A site made mostly of loops poses an awkward chemical problem: exposed aromatic rings need cover, charged side chains need partners, and bare backbone needs hydrogen bonds that can compete with water. Here the site belonged to a C-type lectin domain-containing protein from Scleropages formosus, and the binder was an antibody Fv. Every structure and outcome below reflects a computed view of the interface, not a laboratory measurement.

The target sequence: MTLMLFLFDSWNPCFKFLHLYLPADLCGPCPWGWQRLNSKCYYISKHGKLHWDDSKQYCSKHRAHLVIINSEEEKNFINKHIASDYWIGLYREAWMRAWTWVDNTPLGENRFWQKGQPGNLYYYSKECVISNAAGWKKESCYSHNFWVCETEALIF

The starting antibody: VH: EVQLVESGGGLVQPDGSLRLSCAVSGYSSSDKYEMNWIRQTPGKGLEWVASVNALDHTFYNPSVKGRITISRDGSKNTFYLQMNSLRAEDTAVYYCAKGGYLRGGVLEDVWGQGTLVTVSS VL: DIQLTQSPSSLSASVGDRVTITCRASKSLDDDDEYTFNWYQQKPGRAPKLLIYATSNLQSGVPSRFSGSGSGTDFTLTISSLQPEDFATYYCQQLNPYYITFGQGTKVEIK

Heavy- and light-chain residues carry the prefixes H: and L:, target residues have none, and numbering runs sequentially along each chain. Each round was compared with the incumbent, the best design so far.

The first round made the swap H:p.Leu102Arg in CDR-H3. The starting design had no reliable pose, so the leucine's contacts were unknown. Against the target, the swap made for a better predicted binder, which became the incumbent. The arginine only grazed Tyr123, too little to explain the gain.

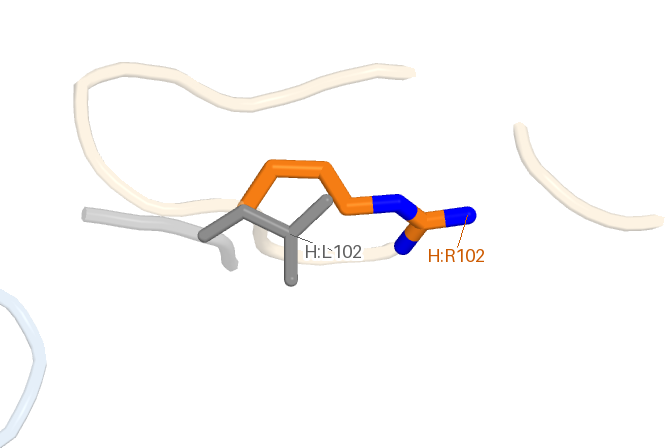
H:p.Leu102Arg, with no target residue near enough to draw; close-ups show old side chains in gray, new ones in orange and target residues in blue. These views use one predicted model apiece and draw its polar contacts as dashes; the text follows the consensus of the predictions, so the two can differ.

Round two combined H:p.Asn53Arg + L:p.Leu95Thr. The asparagine had rested on Met96, and the leucine had brushed Arg97. The predictions suggested that the pair rendered the binder far less potent. No dependable pose emerged. A bulky cation near Arg97 may have been unwelcome, but the swaps were not separated.

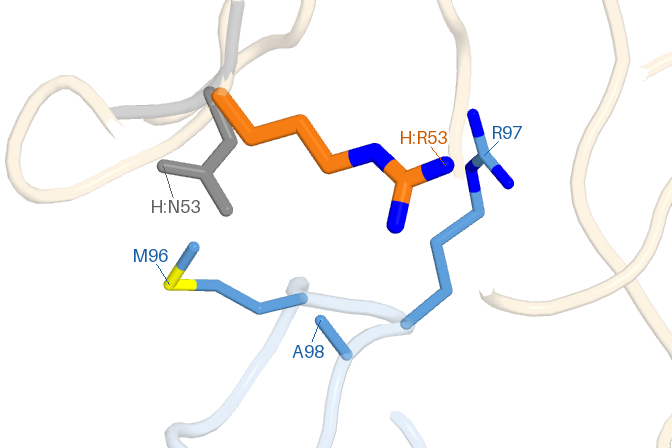
H:p.Asn53Arg overlaid on the incumbent's pose, near Met96, Arg97 and Ala98.

Next came L:p.Asp33Trp + L:p.Tyr98His. The aspartate had lain against Gly119, while the tyrosine had packed on Leu107 and Arg111 and hydrogen-bonded to the Leu107 backbone. Modelled association seemed to deteriorate sharply, and the pose became uncertain. Crowding by tryptophan or histidine's shorter reach could have been responsible.

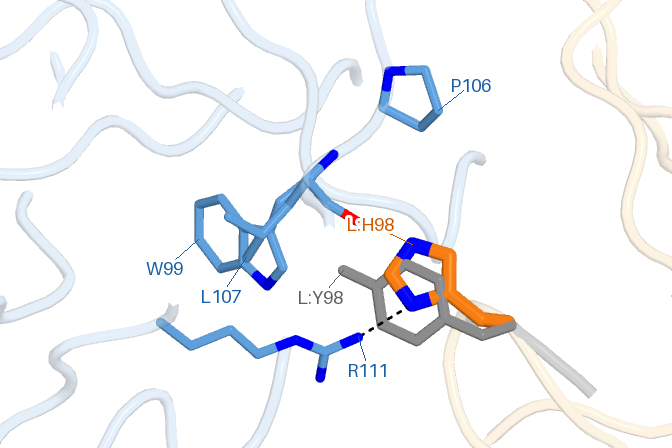
L:p.Tyr98His beside Trp99, Pro106, Leu107 and Arg111.

Round four tried H:p.Leu55Ile, at a CDR-H2 leucine that had packed on Met96 and Thr100. The prediction: a far worse binder, without a settled pose. Isoleucine is just as hydrophobic but branches nearer the backbone, so shape probably mattered here.

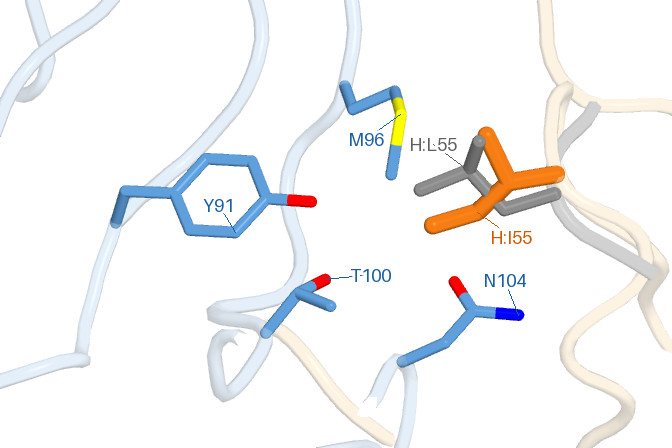
H:p.Leu55Ile among Tyr91, Met96, Thr100 and Asn104.

L:p.Glu34Asp then shortened a CDR-L1 side chain that had leaned on Pro118. The variant was expected to bind about as tightly as the incumbent, which stayed. The aspartate met Gly119 and Leu121 and hydrogen-bonded to Tyr123, and L:Asp33 gained a salt bridge with Arg111. However, L:Pro97 left Ala98 and L:Tyr98 lost its hold on Leu107, so gains and losses apparently cancelled.

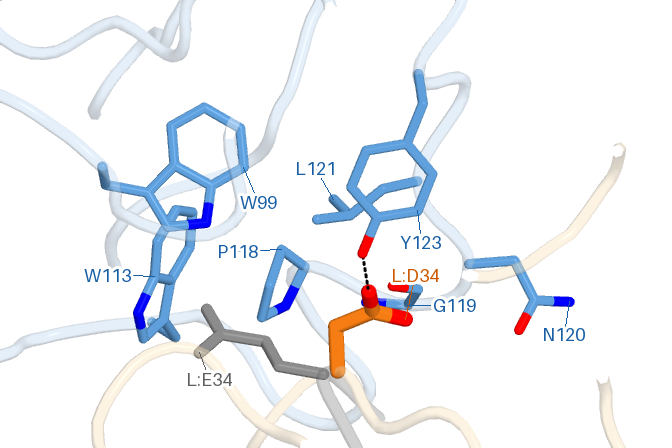
L:p.Glu34Asp with Pro118, Gly119, Leu121 and Tyr123.

Round six tested L:p.Glu34Asp + L:p.Asn96Ser, changing both that Pro118 contact and an asparagine whose backbone had hydrogen-bonded to Arg97. Predicted affinity came out even, and neither swap was kept. The aspartate packed on Leu121, the L:Asp33 bridge to Arg111 reappeared, and L:Pro97 again left Ala98. Serine preserved the bond to Arg97, plausibly because a backbone bond asks little of the side chain.

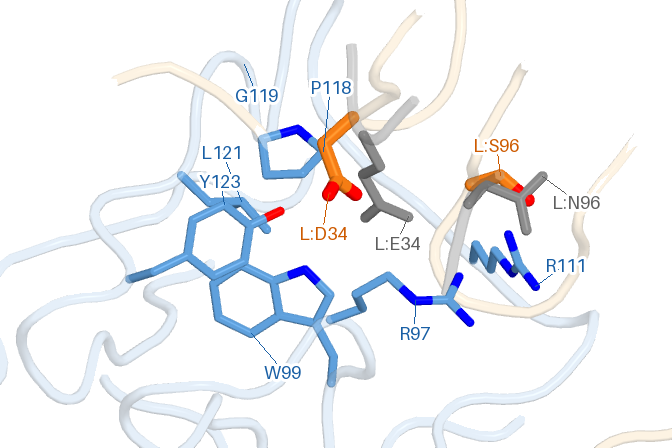
L:p.Glu34Asp + L:p.Asn96Ser with Arg97, Arg111, Pro118 and Leu121.

In H:p.Glu34Leu + H:p.Gly105Ser, the glutamate had formed a salt bridge with Arg97 and the glycine had skimmed Tyr123. Together they made for a far worse computed binder, with no trustworthy pose. Leucine cannot offset arginine's charge, a likely cost, although serine might also have strained CDR-H3.

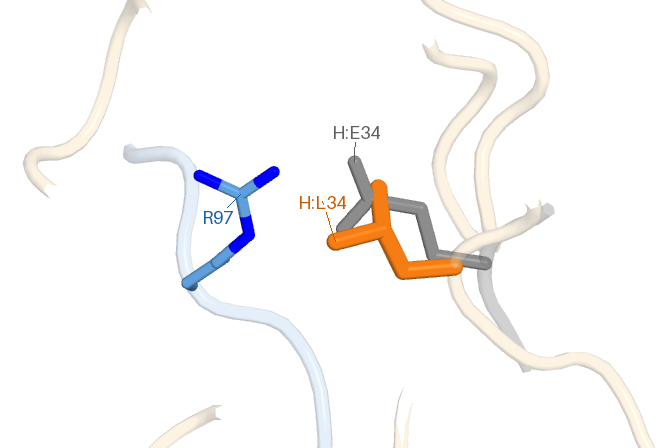
H:p.Glu34Leu overlaid on the incumbent's pose, next to Arg97.

Round eight, L:p.Tyr98Ser, returned to the tyrosine that had engaged Leu107 and Arg111. By prediction, it left the binder less potent, and no clear pose was found. Serine retains a hydroxyl but lacks the ring, suggesting that both reach and packing surface counted.

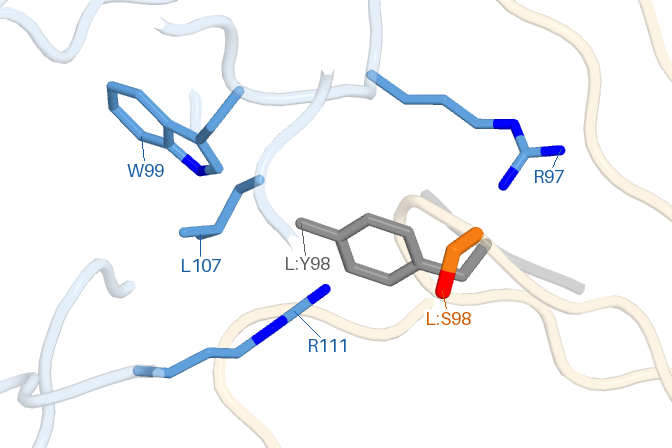
L:p.Tyr98Ser near Arg97, Trp99, Leu107 and Arg111.

H:p.Val106Trp enlarged a CDR-H3 residue that had packed on Arg97 and Tyr123. Modelled association seemed to hold, and the valine stayed. Tryptophan kept those contacts and reached Trp95, but H:Tyr101 lost its hydrogen bond to the Trp95 backbone, perhaps offsetting the added surface.

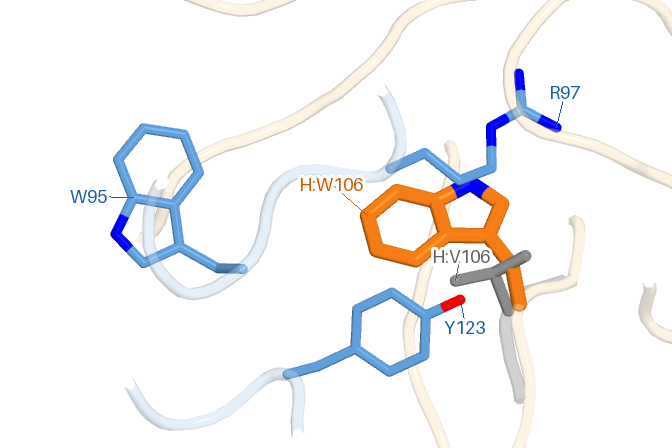
H:p.Val106Trp with Trp95, Arg97 and Tyr123.

Round ten introduced H:p.Tyr101Asp + L:p.Tyr99Trp. Besides its bond to the Trp95 backbone, the heavy-chain tyrosine had packed on Trp95, Met96 and Tyr123; the light-chain one had only grazed Arg97. The computed result: a worse binder, lacking a reliable pose. A small carboxylate would seem a poor substitute for a ring among such hydrophobic neighbours.

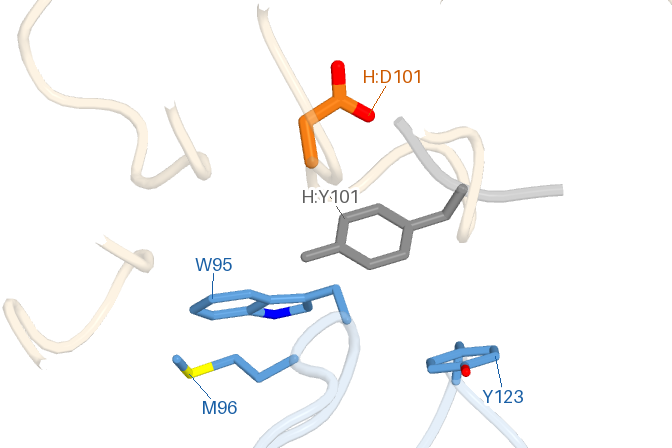
H:p.Tyr101Asp overlaid on the incumbent's pose, by Trp95, Met96 and Tyr123.

L:p.Tyr99Trp then appeared alone, replacing that marginal contact with Arg97. It was predicted to bind much like the incumbent and was not retained. Tryptophan made equally faint contact, which pointed to H:p.Tyr101Asp as the likely cause of the previous loss.

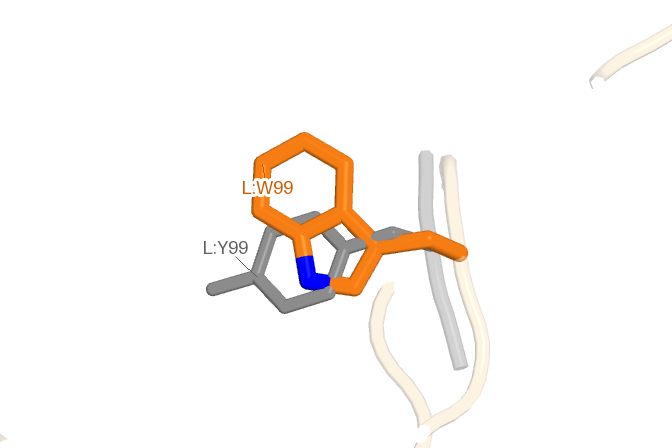
L:p.Tyr99Trp, with no target residue close enough to be shown.

Round twelve paired H:p.Lys32Leu + H:p.His57Thr. The lysine had lain on Trp95; the histidine had packed on Thr100 and Pro106 and hydrogen-bonded to the Asn104 backbone. Predicted affinity came out far behind, and the pose was unresolved. Threonine may have been too short to do the histidine's work, though the lysine's loss could have contributed.

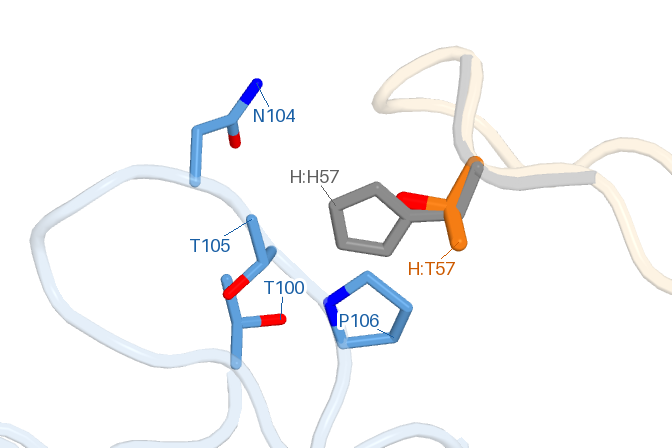
H:p.His57Thr overlaid on the incumbent's pose, near Thr100, Asn104, Thr105 and Pro106.

L:p.Thr36Ile + L:p.Ile100Leu altered residues that had brushed Tyr123 and Arg97, respectively. The pair made for an essentially unchanged predicted binder and was dropped. L:Ile36 still skimmed Tyr123 and L:Leu100 made no lasting contact, while H:Glu34 added packing on Arg97 and L:Tyr98 on Ala98. Both edited positions were probably too peripheral to matter much.

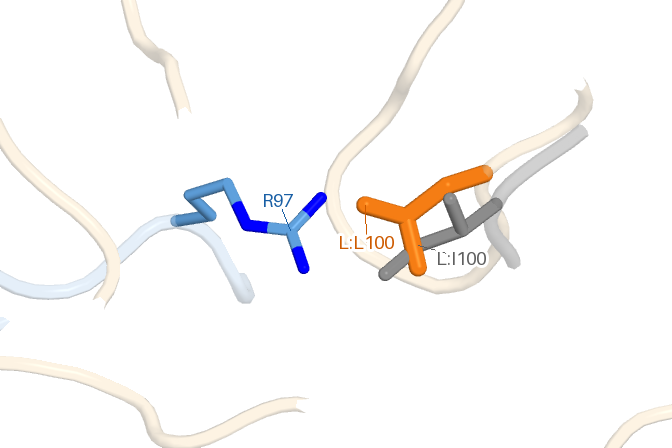
L:p.Ile100Leu beside Arg97.

Round fourteen brought H:p.Tyr101Ser + L:p.Pro97Tyr. The tyrosine had engaged Trp95, Met96 and Tyr123, and the proline had sat against Arg97 and Ala98. As modelled, the pair appeared to render the binder far less potent, with no convincing pose. Removing an aromatic ring or replacing a compact, rigid CDR-L3 residue could each have done harm.

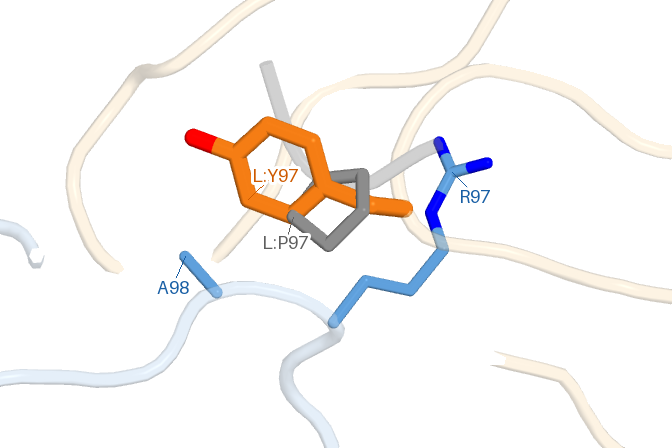
L:p.Pro97Tyr beside Arg97 and Ala98.

L:p.Asp33Gly + L:p.Glu34Asp changed neighbours that had rested on Gly119 and Pro118, respectively. Computed association seemed to improve, and this variant became the incumbent. L:Gly33 formed a backbone-to-backbone hydrogen bond with Gly119 and L:Asp34 packed on Pro118, although L:Pro97 left Ala98. Because L:p.Glu34Asp alone had been neutral, the glycine probably made the difference, alone or in concert, by letting the two backbones approach.

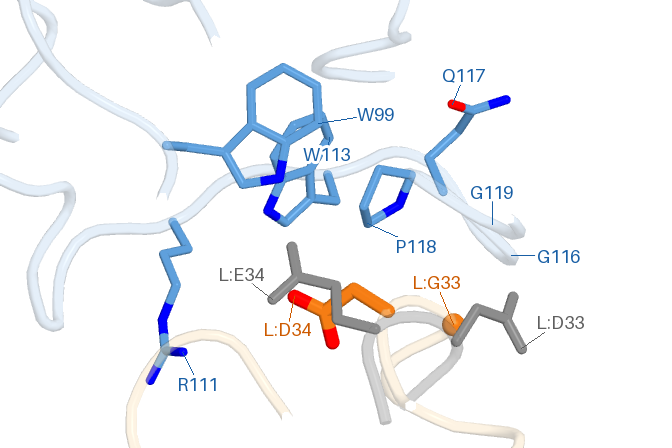
L:p.Asp33Gly + L:p.Glu34Asp along Gly116, Gln117, Pro118 and Gly119.

Round sixteen tested L:p.Leu95Met, at a leucine that now had no persistent target contact. The prediction: a far better binder, and the new incumbent. Methionine packed on Arg97, while L:Asp32 gained a backbone-to-backbone bond with Gly119 and L:Pro97 settled on Trp99. The flexible, unbranched side chain plausibly reached the arginine where leucine could not.

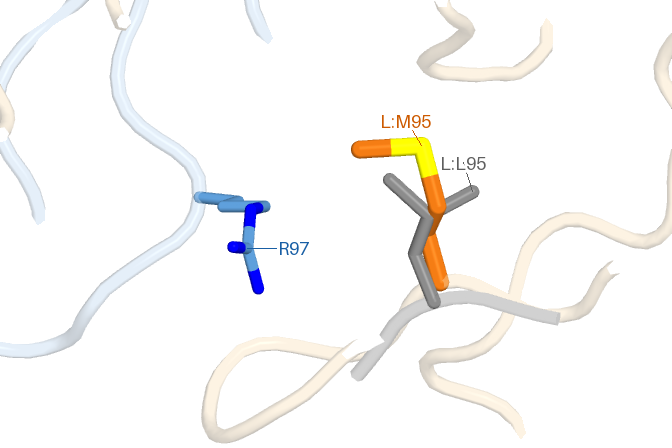
L:p.Leu95Met next to Arg97.

L:p.Pro97Phe replaced the proline lying on Trp99. This variant was expected to bind far more loosely and was discarded. Phenylalanine touched both Trp99 and Pro118, but L:Asp32 and L:Gly33 lost their backbone bonds to Gly119 and Asn120, and L:Asp34 left Pro118. The larger ring apparently displaced CDR-L1, costing more than its own contacts earned.

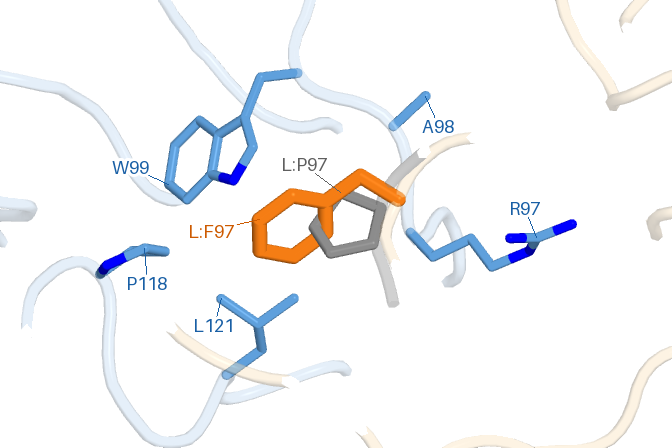
L:p.Pro97Phe among Arg97, Ala98, Trp99, Pro118 and Leu121.

The best design overall carried H:p.Leu102Arg + L:p.Asp33Gly + L:p.Glu34Asp + L:p.Leu95Met. It had a confidently modelled interface and was predicted to bind far better than the start.

Its sequence: VH: EVQLVESGGGLVQPDGSLRLSCAVSGYSSSDKYEMNWIRQTPGKGLEWVASVNALDHTFYNPSVKGRITISRDGSKNTFYLQMNSLRAEDTAVYYCAKGGYRRGGVLEDVWGQGTLVTVSS VL: DIQLTQSPSSLSASVGDRVTITCRASKSLDDDGDYTFNWYQQKPGRAPKLLIYATSNLQSGVPSRFSGSGSGTDFTLTISSLQPEDFATYYCQQMNPYYITFGQGTKVEIK

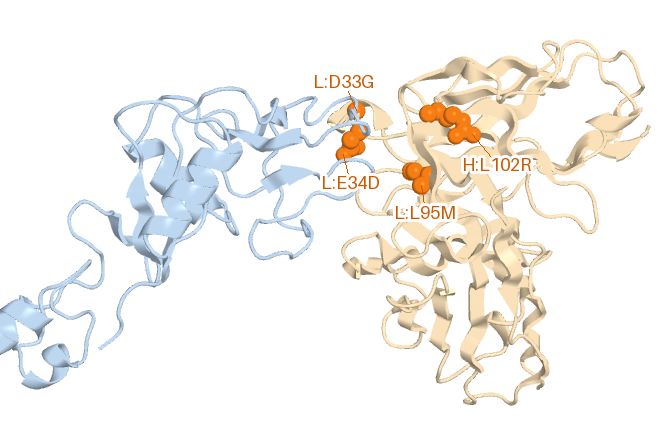
The final complex, with the target in pale blue, the binder in pale orange and side chains that differ from the start as orange spheres.

For this target, the predictions favored surrounding Arg97 with complementary chemistry: a carboxylate at H:Glu34, hydrogen bonds from H:Ser51 and the L:Asn96 backbone, and flexible nonpolar packing from L:Met95. They favored rings at H:Tyr101, against Trp95 and Tyr123, and at L:Tyr98, which finally packed on Leu107 and Arg111 and hydrogen-bonded to Trp113. Met96 suited the shape of H:Leu55, while H:His57 and H:Phe59 covered Pro106. Along the loop from Gly116 to Asn120, the models preferred backbone pairing with L:Asp31, L:Asp32 and a minimal L:Gly33, with compact L:Pro97 nearby. H:Arg102 was also favored, for reasons its contacts left unclear.

The predictions argued against shrinking the anchoring tyrosines, putting isoleucine at H:55 or placing a large aromatic at L:97. Removing the charge partner of Arg97 or shortening H:His57 also looked risky, though each was tested only alongside another swap. Extra bulk at H:106 or L:99 brought no predicted benefit.